Q: The target is the B12-binding N-terminal domain of Escherichia coli methionine synthase: QQAEWRSWEVNKRLEYSLVKGITEFIEQDTEEARQQATRPIEVIEGPLMDGMNVVGDLFGEGKMFLPQVVKSARVMKQAVAYLEPFIEASKEQGK

The starting design is an antibody Fv: VH: QVQLVQSGAEVKKPGASVKVSCKAFGYSFIIRDIHWVRQAPGQGLEWVGWIIIVLGITNYAQKFQGRVTMTRDTSISTAYMELSRLRSDDTAVYYCAREANRYGALDIWGQGTMVTVSS VL: DIQMTQSPSSVSASVGDRVTIACRASESIGTDLNWYQQRPGKAPQLLIYANSNLHSGVPSRFSGSGSGTDFTLTINSLQPEDFATYYCQQDYSFRSTFGGGTKLEIK

A model of the two together, with the target as the first chain:
Amino acid sequence: QQAEWRSWEVNKRLEYSLVKGITEFIEQDTEEARQQATRPIEVIEGPLMDGMNVVGDLFGEGKMFLPQVVKSARVMKQAVAYLEPFIEASKEQGK
Amino acid sequence: QVQLVQSGAEVKKPGASVKVSCKAFGYSFIIRDIHWVRQAPGQGLEWVGWIIIVLGITNYAQKFQGRVTMTRDTSISTAYMELSRLRSDDTAVYYCAREANRYGALDIWGQGTMVTVSS
Amino acid sequence: DIQMTQSPSSVSASVGDRVTIACRASESIGTDLNWYQQRPGKAPQLLIYANSNLHSGVPSRFSGSGSGTDFTLTINSLQPEDFATYYCQQDYSFRSTFGGGTKLEIK
């Protein structure tokens, strides 16, 4: 039995994981987003950056504090680490 | 080819400020955080703080609160550390270092910038 | 802040020896402990991350072990290039700290 947010579209699930500091599904969801993207870097530039912008806004508004921001940054780093091999493979193809 | 290149050595008088730069090459600058670590002559490593590059949010060691400012300019892939109200015991080599993905280990280090504070 | 205590502060050893370096945290840090090597006049280099994982390019004679508060770096069959200073670092807290260092000298 899964929580309701697991049924949301992948970009929304990525944002939720970043804001809530949830690592459990970040690689699975990042892979789903990567399969929808033309190039792996677009997952970083698009949905992952969008989620981090929400984190930044919440921090600037005083609705998130440093411990929560650090958890969110950790989730982002796990997603990026997952993508790095695919980004390197894309560079080797000349683009 | 991944590297961090720091600005040159500085000589400062007590009470002055210093701003050290750290330019990143060979990776996407915004996806990795930058730490600053210093080492006084003949001494060990001392963590100064970090900056979350994508957000510009910083965290400093307690002893540097109020005297250190870390910033970045993502358009030129460069991080900065400014230390104000210098005193002689701030004499040290200042390193920038890149945080590894998934872990808080520091996998790429700059060459270091010597800051000498003397009367 | 979490205090990291390294011992010994220095050790003399010969090529081929086995050396252990200890690092103790003032509170539990799980396995969030990294090791660095610094050769004279050079920037530090990452050896081991998350207690026991060798960084890319690090020889297998280096190993890390421990958990919680007590950690050990082991160097088997010392080579001439291993004479350097070694630092532990915790990244469990959002304010990271380093140990005081252990200088490994040729006997």
């Amino acid at each position: 039995q899964q929580a309701e947010w697991r049924s949301w579209e992948v970009n929304k699930r990525l944002e939720y994981s970043l804001v809530k500091g949830i690592t459990e599904f970040i690689e699975q969801d990042t892979e789903e987003a990567r399969q929808q993207a033309t190039r792996p870097i677009e997952v970083i530039e698009g949905p992952l950056m969008d989620g981090m912008n929400v984190v930044g806004d919440l921090f600037g508004e005083g609705k998130m504090f440093l411990p929560q921001v650090v958890k969110s940054a950790r989730v982002m780093k796990q997603a990026v680490a997952y993508l790095e091999p695919f980004i390197e493979a894309s560079k080797e193809q000349g683009k | 080819q991944v590297q961090l290149v720091q600005s040159g050595a500085e000589v400062k008088k007590p009470g002055a400020s210093v701003k050290v730069s750290c330019k990143a090459f060979g990776y996407s600058f915004i996806i990795r955080d930058i730490h600053w670590v210093r080492q006084a002559p003949g001494q060990g490593l001392e963590w100064v703080g970090w900056i979350i590059i994508v957000l510009g949010i910083t965290n400093y060691a307690q002893k540097f609160q109020g005297r250190v400012t870390m910033t970045r300019d993502t358009s030129i892939s460069t991080a900065y550390m400014e230390l104000s109200r210098l005193r002689s015991d701030d004499t040290a080599v200042y390193y920038c270092a890149r945080e590894a993905n998934r872990y808080g280990a520091l996998d790429i280090w700059g060459q270091g910038t010597m800051v000498t504070v003397s009367s | 802040d979490i205090q990291m205590t390294q011992s010994p502060s220095s050790v003399s050893a010969s090529v081929g020896d086995r050396v252990t370096i200890a690092c103790r945290a003032s509170e539990s840090i799980g396995t969030d402990l990294n090791w660095y090597q610094q050769r004279p006049g050079k920037a530090p280099q990452l050896l081991i991350y998350a207690n026991s994982n060798l960084h890319s390019g690090v020889p297998s004679r280096f190993s890390g072990s421990g958990s919680g508060t007590d950690f050990t770096l082991t160097i088997n069959s010392l080579q001439p290039e291993d004479f350097a200073t070694y630092y532990c670092q915790q990244d469990y807290s959002f304010r990271s700290t380093f140990g005081g260092g252990t200088k490994l000298e040729i006997k």

How does it sit on the target?

A: It lies across a set of helices. Heavy CDR1 and CDR2 cover a nonpolar patch that includes the target's Met49, Met52, Val69 and Val80, and light Phe94 touches target Leu66. Heavy Asp33 and Glu99 form salt bridges with target Lys77, heavy Arg32 with target Glu84, and heavy Arg102 with target Glu27.

All structures and changes in binding here are computed, not measured. Numbering runs sequentially along each chain, and antibody residues are marked heavy or light.

Q: The first mutant is heavy I31Y/V54I/L55M. The original residues touch target Val80, Met49 and Met52, respectively. What happens?

A: Predicted binding is about the same, so the starting design remains the incumbent, the best so far. Heavy Tyr31 meets target Ile44 and Met76, heavy Ile54 stays on target Met49, and heavy Met55 spans target Met52 and Val55. One set of nonpolar contacts seems to be traded for a comparable one.

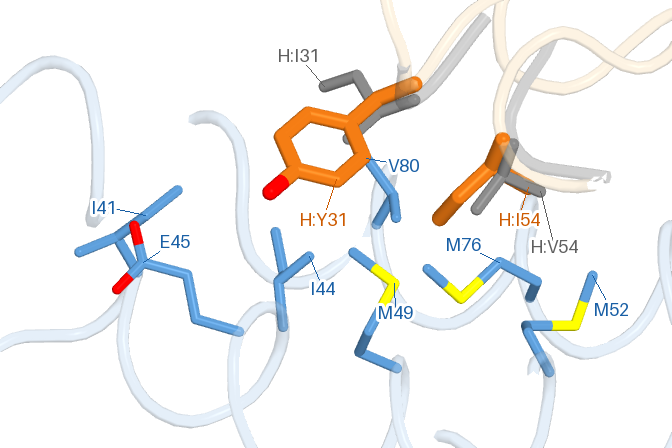
Heavy I31Y and V54I near target Ile44, Met49, Met76 and Val80, with old side chains gray, new ones orange and target residues blue. In every panel, a dashed line is a polar contact in that particular model; the text follows the consensus of the predictions, so the two can differ.

Q: What about heavy N59L/R102Y? Heavy Asn59 rests against target Leu66, and heavy Arg102 touches target Gln78 besides pairing with Glu27.

A: There is no real change in predicted binding. Heavy Leu59 keeps the same neighbor, while heavy Tyr102 lies against target Gln78 and hydrogen-bonds to its backbone. The salt bridges to target Glu27 and Glu84 disappear, and heavy Val54 reaches target Met76. Gains and losses may cancel.

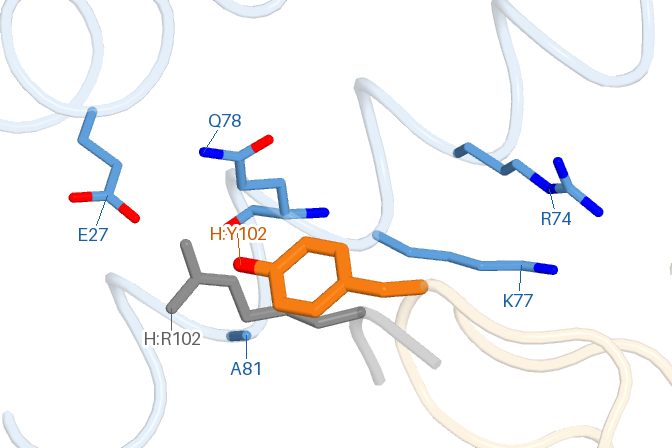
Heavy R102Y with target Glu27, Lys77 and Gln78.

Q: Heavy Thr58 has no lasting contact, and heavy Asn101 hydrogen-bonds to target Glu84. How does heavy T58I/N101W fare?

A: Predicted binding is weaker. The mutant has no reliable modelled position on the target, so contacts cannot explain the result. Tryptophan could be too bulky here, but either swap might be responsible.

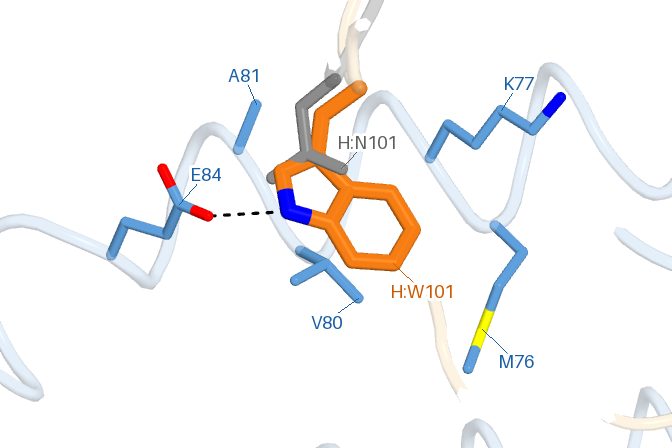
Heavy N101W with target Lys77, Val80, Ala81 and Glu84.

Q: Heavy D33N/N101K changes that same asparagine, along with the aspartate paired with target Lys77. What follows?

A: Predicted binding holds roughly level. Heavy Asn33 has no consistent partner, while heavy Lys101 runs along target Ala81 and forms a salt bridge with Glu84. Heavy Ala100 and Tyr103 gain backbone hydrogen bonds to target Lys77, and the bridge to target Glu27 goes. The aspartate's salt bridge looks replaceable, at least in this combination.

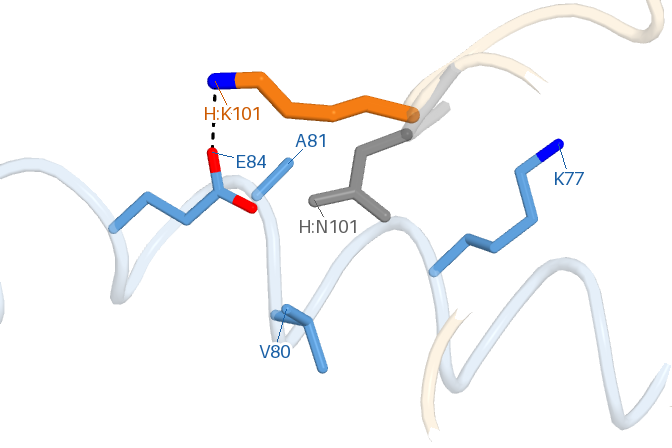
Heavy N101K beside target Lys77, Ala81 and Glu84.

Q: And heavy I30L/I31N/R32H? The isoleucines touch target Met49 and Val80, and the arginine pairs with target Glu84.

A: This mutant is predicted to bind more weakly, and its placement is too uncertain to read contacts from. Putting an amide on a nonpolar patch or giving up the arginine could each cost something, but the swaps cannot be separated.

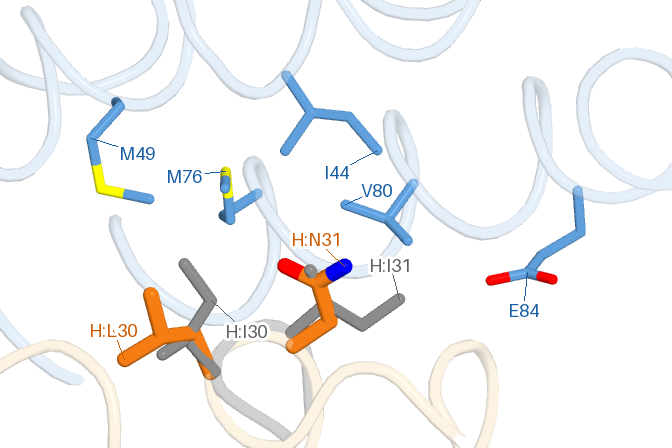
Heavy I31N and I30L near target Met49, Met76 and Val80.

Q: Heavy D33I is a single swap of the aspartate that pairs with target Lys77. What does it do?

A: Predicted binding is far stronger, and this mutant becomes the incumbent. Heavy Ile33 sits against target Ala73, heavy Ile52 gains target Val69, and heavy Leu55 gains target Gly56. Heavy Arg32 leaves target Glu84 to lie against Lys77.

Burying a carboxylate means stripping away its water, a cost that a salt bridge does not always repay. A nonpolar side chain probably suits this spot better, especially as heavy Glu99 already offers the lysine a partner. That would also fit the lack of gain in the mutant carrying asparagine, which is neutral but still polar.

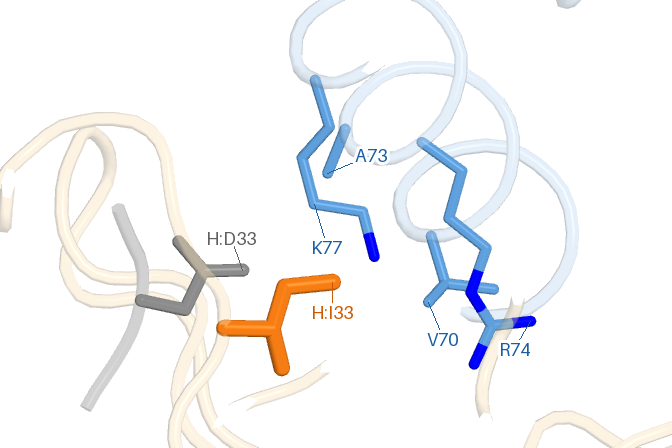
Heavy D33I with target Val70, Ala73, Arg74 and Lys77.

Q: Next is heavy I52L/A100G with light F94L. Heavy Ile52 touches target Val69 and Ala73, heavy Ala100 has a backbone hydrogen bond to target Lys77, and light Phe94 meets target Leu66 and Pro67. How does it compare?

A: Its predicted binding is weaker than the incumbent's. Heavy Gly100 and light Leu94 keep their predecessors' contacts, but heavy Leu52 loses target Val69, and heavy Ile33 comes off target Ala73. Other contacts shift too, so heavy I52L is only a suspect.

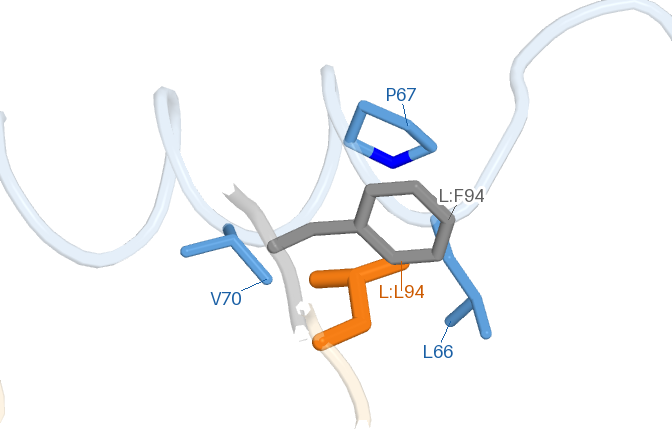
Light F94L with target Leu66, Pro67 and Val70.

Q: What if heavy Ile52, on target Val69 and Ala73, changes alone, as I52M?

A: Predicted binding weakens. The methionine still reaches both residues, but heavy Ile33 loses target Ala73 and heavy Ile57 loses target Val69. Polar bonds to target Glu84 return without making up the difference. A longer, more flexible side chain may unsettle its neighbors.

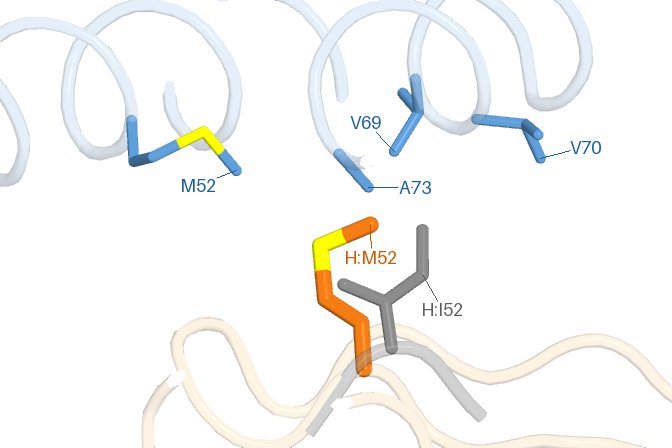
Heavy I52M among target Met52, Val69, Val70 and Ala73.

Q: And heavy I52L at that same site, together with light N51A, where the asparagine has no regular target partner?

A: Again the prediction is weaker binding. Light Ala51 makes no steady contact either, while heavy Leu52 once more misses target Val69 and heavy Ile33 leaves target Ala73. The recurring pattern suggests that isoleucine's shape, branched close to the backbone, matters at heavy position 52.

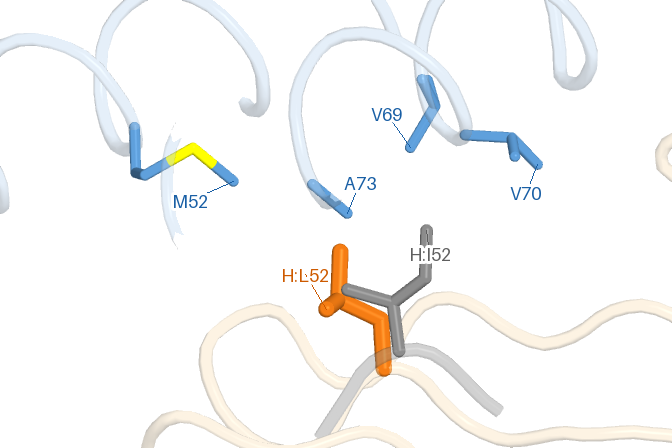
Heavy I52L among target Met52, Val69, Val70 and Ala73.

Q: Heavy Leu55 lies over target Met52 and Gly56. What comes of heavy L55Q?

A: The swap weakens predicted binding. Glutamine hydrogen-bonds to the backbone of target Met52 but gives up the leucine's nonpolar contacts. The new bond probably does not pay for that loss and for taking an amide out of water.

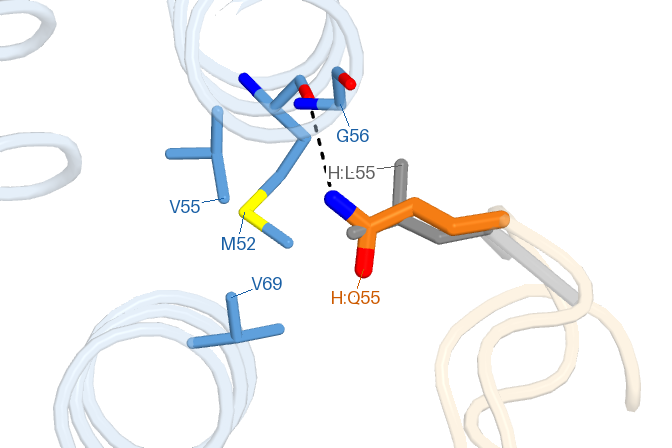
Heavy L55Q with target Met52, Val55 and Gly56.

Q: How about heavy I33D with light F94L? The isoleucine touches target Ala73, and the phenylalanine target Leu66 and Pro67.

A: Predicted binding is far weaker. Heavy Asp33 regains its salt bridge with target Lys77, light Leu94 shifts to target Val70, and heavy Ile52 loses target Val69 and Ala73. The aspartate is the likelier cause, since replacing it alone had a large effect in the opposite direction.

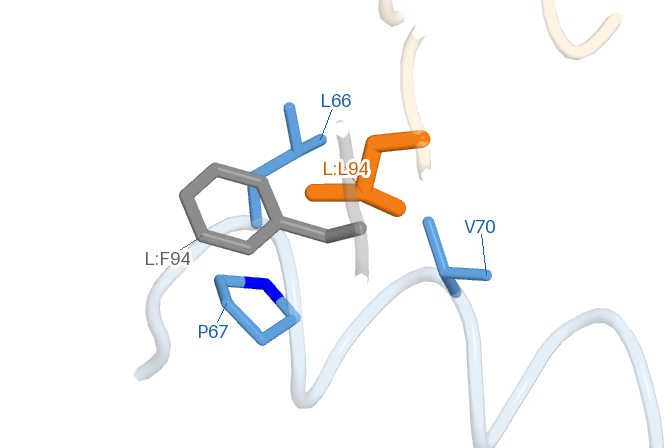
Light F94L beside target Leu66, Pro67 and Val70.

Q: Now take heavy A100G/N101L with light F94L. Heavy Ala100 has its backbone bond to target Lys77, heavy Asn101 touches target Ala81, and light Phe94 sits on target Leu66 and Pro67. What is the result?

A: Stronger predicted binding makes this the incumbent, with all three swaps joining heavy D33I. Heavy Leu101 nestles against target Lys77, Val80 and Ala81, heavy Gly100 keeps the backbone bond, and light Leu94 adds target Val70. Heavy Ile33 loses target Ala73 and heavy Ile52 loses target Val69, so those contacts alone cannot explain the earlier results.

Heavy Leu101 plausibly helps by covering nonpolar helix surface, including the lysine's hydrocarbon stem, although no mutant isolates it.

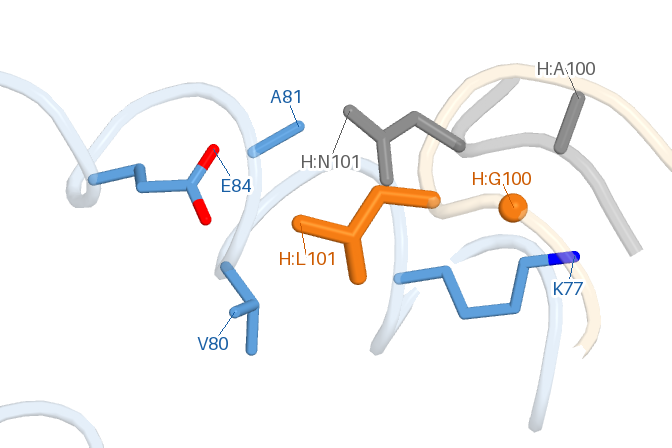
Heavy N101L and A100G with target Lys77, Val80, Ala81 and Glu84.

Q: Heavy Ile31 now touches target Met76 and Val80, and heavy Val54 touches target Met49. What does heavy I31T/V54A give?

A: It is predicted to bind more strongly, and both swaps carry forward. Heavy Thr31 keeps the old neighbors and adds target Ile44, while heavy Ala54 still reaches target Met49. Smaller side chains may let the loops settle more comfortably, but so modest a change in contacts explains little.

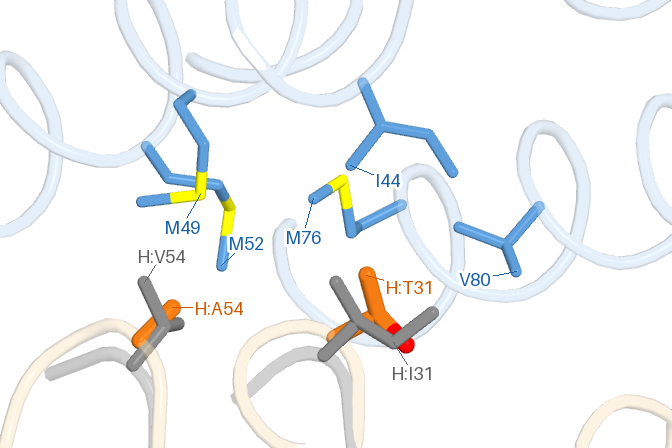
Heavy I31T and V54A near target Ile44, Met49, Met76 and Val80.

Q: What about heavy A54P with light H55A/S93G? The alanine touches target Met49, and neither light residue has a persistent contact.

A: Predicted binding is essentially unchanged, and the incumbent stays. Heavy Pro54 holds on to target Met49, the new light residues remain unengaged, and heavy Thr31 loses target Met76. The loop appears to tolerate proline.

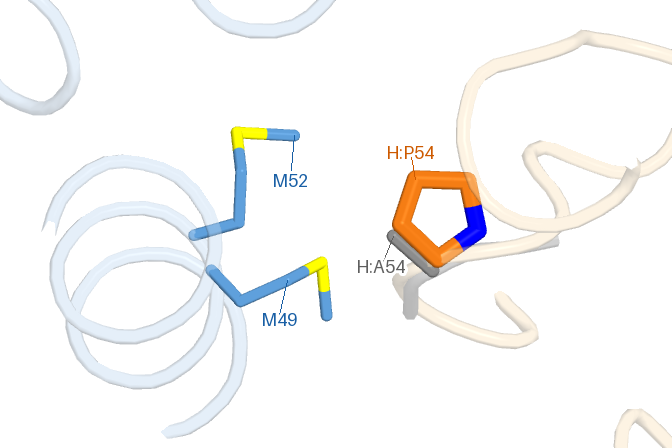
Heavy A54P beside target Met49 and Met52.

Q: Heavy T31V/A54L replaces the threonine on target Ile44, Met76 and Val80, and the alanine on target Met49. How does that go?

A: Predicted binding is slightly stronger, enough to make it the incumbent. Heavy Val31 keeps target Met76 and Val80, heavy Leu54 spans target Met49 and Met52, and heavy Leu55 regains target Gly56. Wider coverage of the methionines, or a methyl in place of threonine's hydroxyl, could account for the small gain.

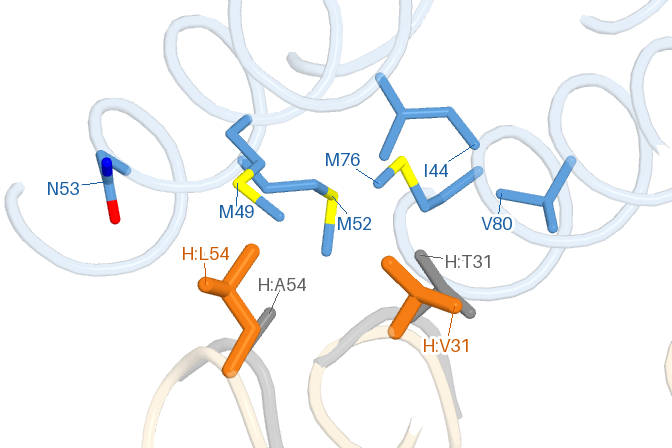
Heavy T31V and A54L with target Met49, Met52, Met76 and Val80.

Q: And heavy V31Y alone, where the valine touches target Met76 and Val80?

A: Binding is predicted to be weaker. The tyrosine keeps both and adds target Ile44 and Met49, but heavy Ile30, Leu55 and Ile57 lose target Met49, Gly56 and Val69, respectively. The ring may win its contacts at the expense of the surrounding fit. The earlier tyrosine mutant came out level, so its cost may depend on the residues around it.

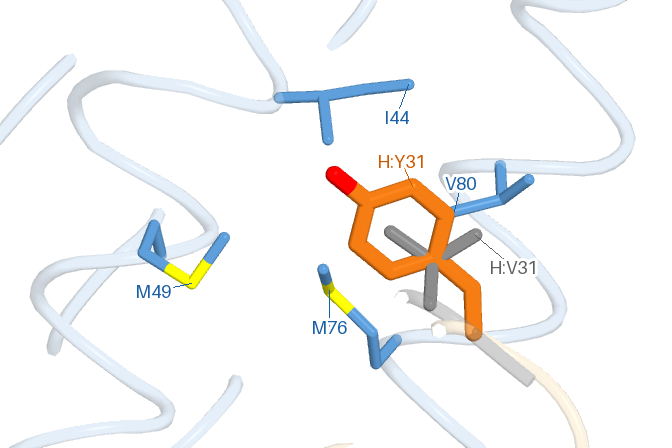
Heavy V31Y with target Ile44, Met49, Met76 and Val80.

Q: Which design is best overall?

A: The one carrying heavy I31V/D33I/V54L/A100G/N101L and light F94L relative to the start. Its predicted binding is far stronger than the starting design's, and its interface is modelled with confidence.

Its sequence is: VH: QVQLVQSGAEVKKPGASVKVSCKAFGYSFIVRIIHWVRQAPGQGLEWVGWIIILLGITNYAQKFQGRVTMTRDTSISTAYMELSRLRSDDTAVYYCAREGLRYGALDIWGQGTMVTVSS VL: DIQMTQSPSSVSASVGDRVTIACRASESIGTDLNWYQQRPGKAPQLLIYANSNLHSGVPSRFSGSGSGTDFTLTINSLQPEDFATYYCQQDYSLRSTFGGGTKLEIK

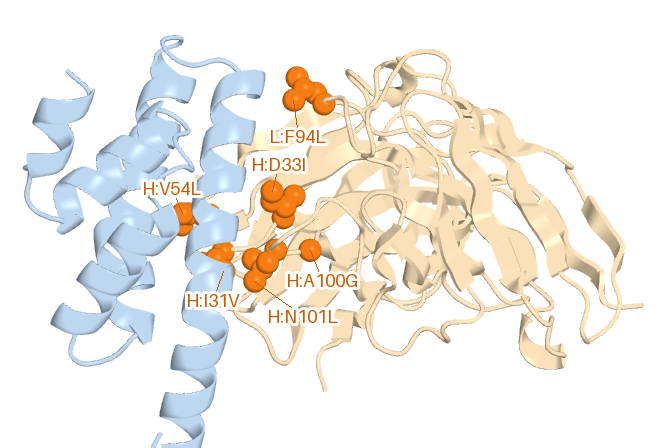
The whole final complex, with the target pale blue, the antibody pale orange and side chains that differ from the start as orange spheres.

Q: So what does this target want from a binder?

A: The predictions favor medium-sized nonpolar side chains over its helices. The clearest case is isoleucine in place of aspartate at heavy 33, even though it has no steady target contact in the final model. They also favor isoleucine at heavy 52, leucine at heavy 55 over target Met52 and Gly56, and a compact residue at heavy 31 against target Met76 and Val80.

Leucines at heavy 54, heavy 101 and light 94 extend the coverage, though their support comes only from combined swaps. Heavy Ile30, Trp50 and Ile57 complete the nonpolar face. The polar contacts that remain are heavy Glu99 and the heavy CDR3 backbone holding target Lys77, and heavy Arg102 pairing with target Glu27.

The predictions argue against aspartate at heavy 33, glutamine at heavy 55, methionine and probably leucine at heavy 52, and a large ring at heavy 31 or possibly heavy 101. An added salt bridge, hydrogen bond or contact is not expected to strengthen binding if it spoils the fit nearby.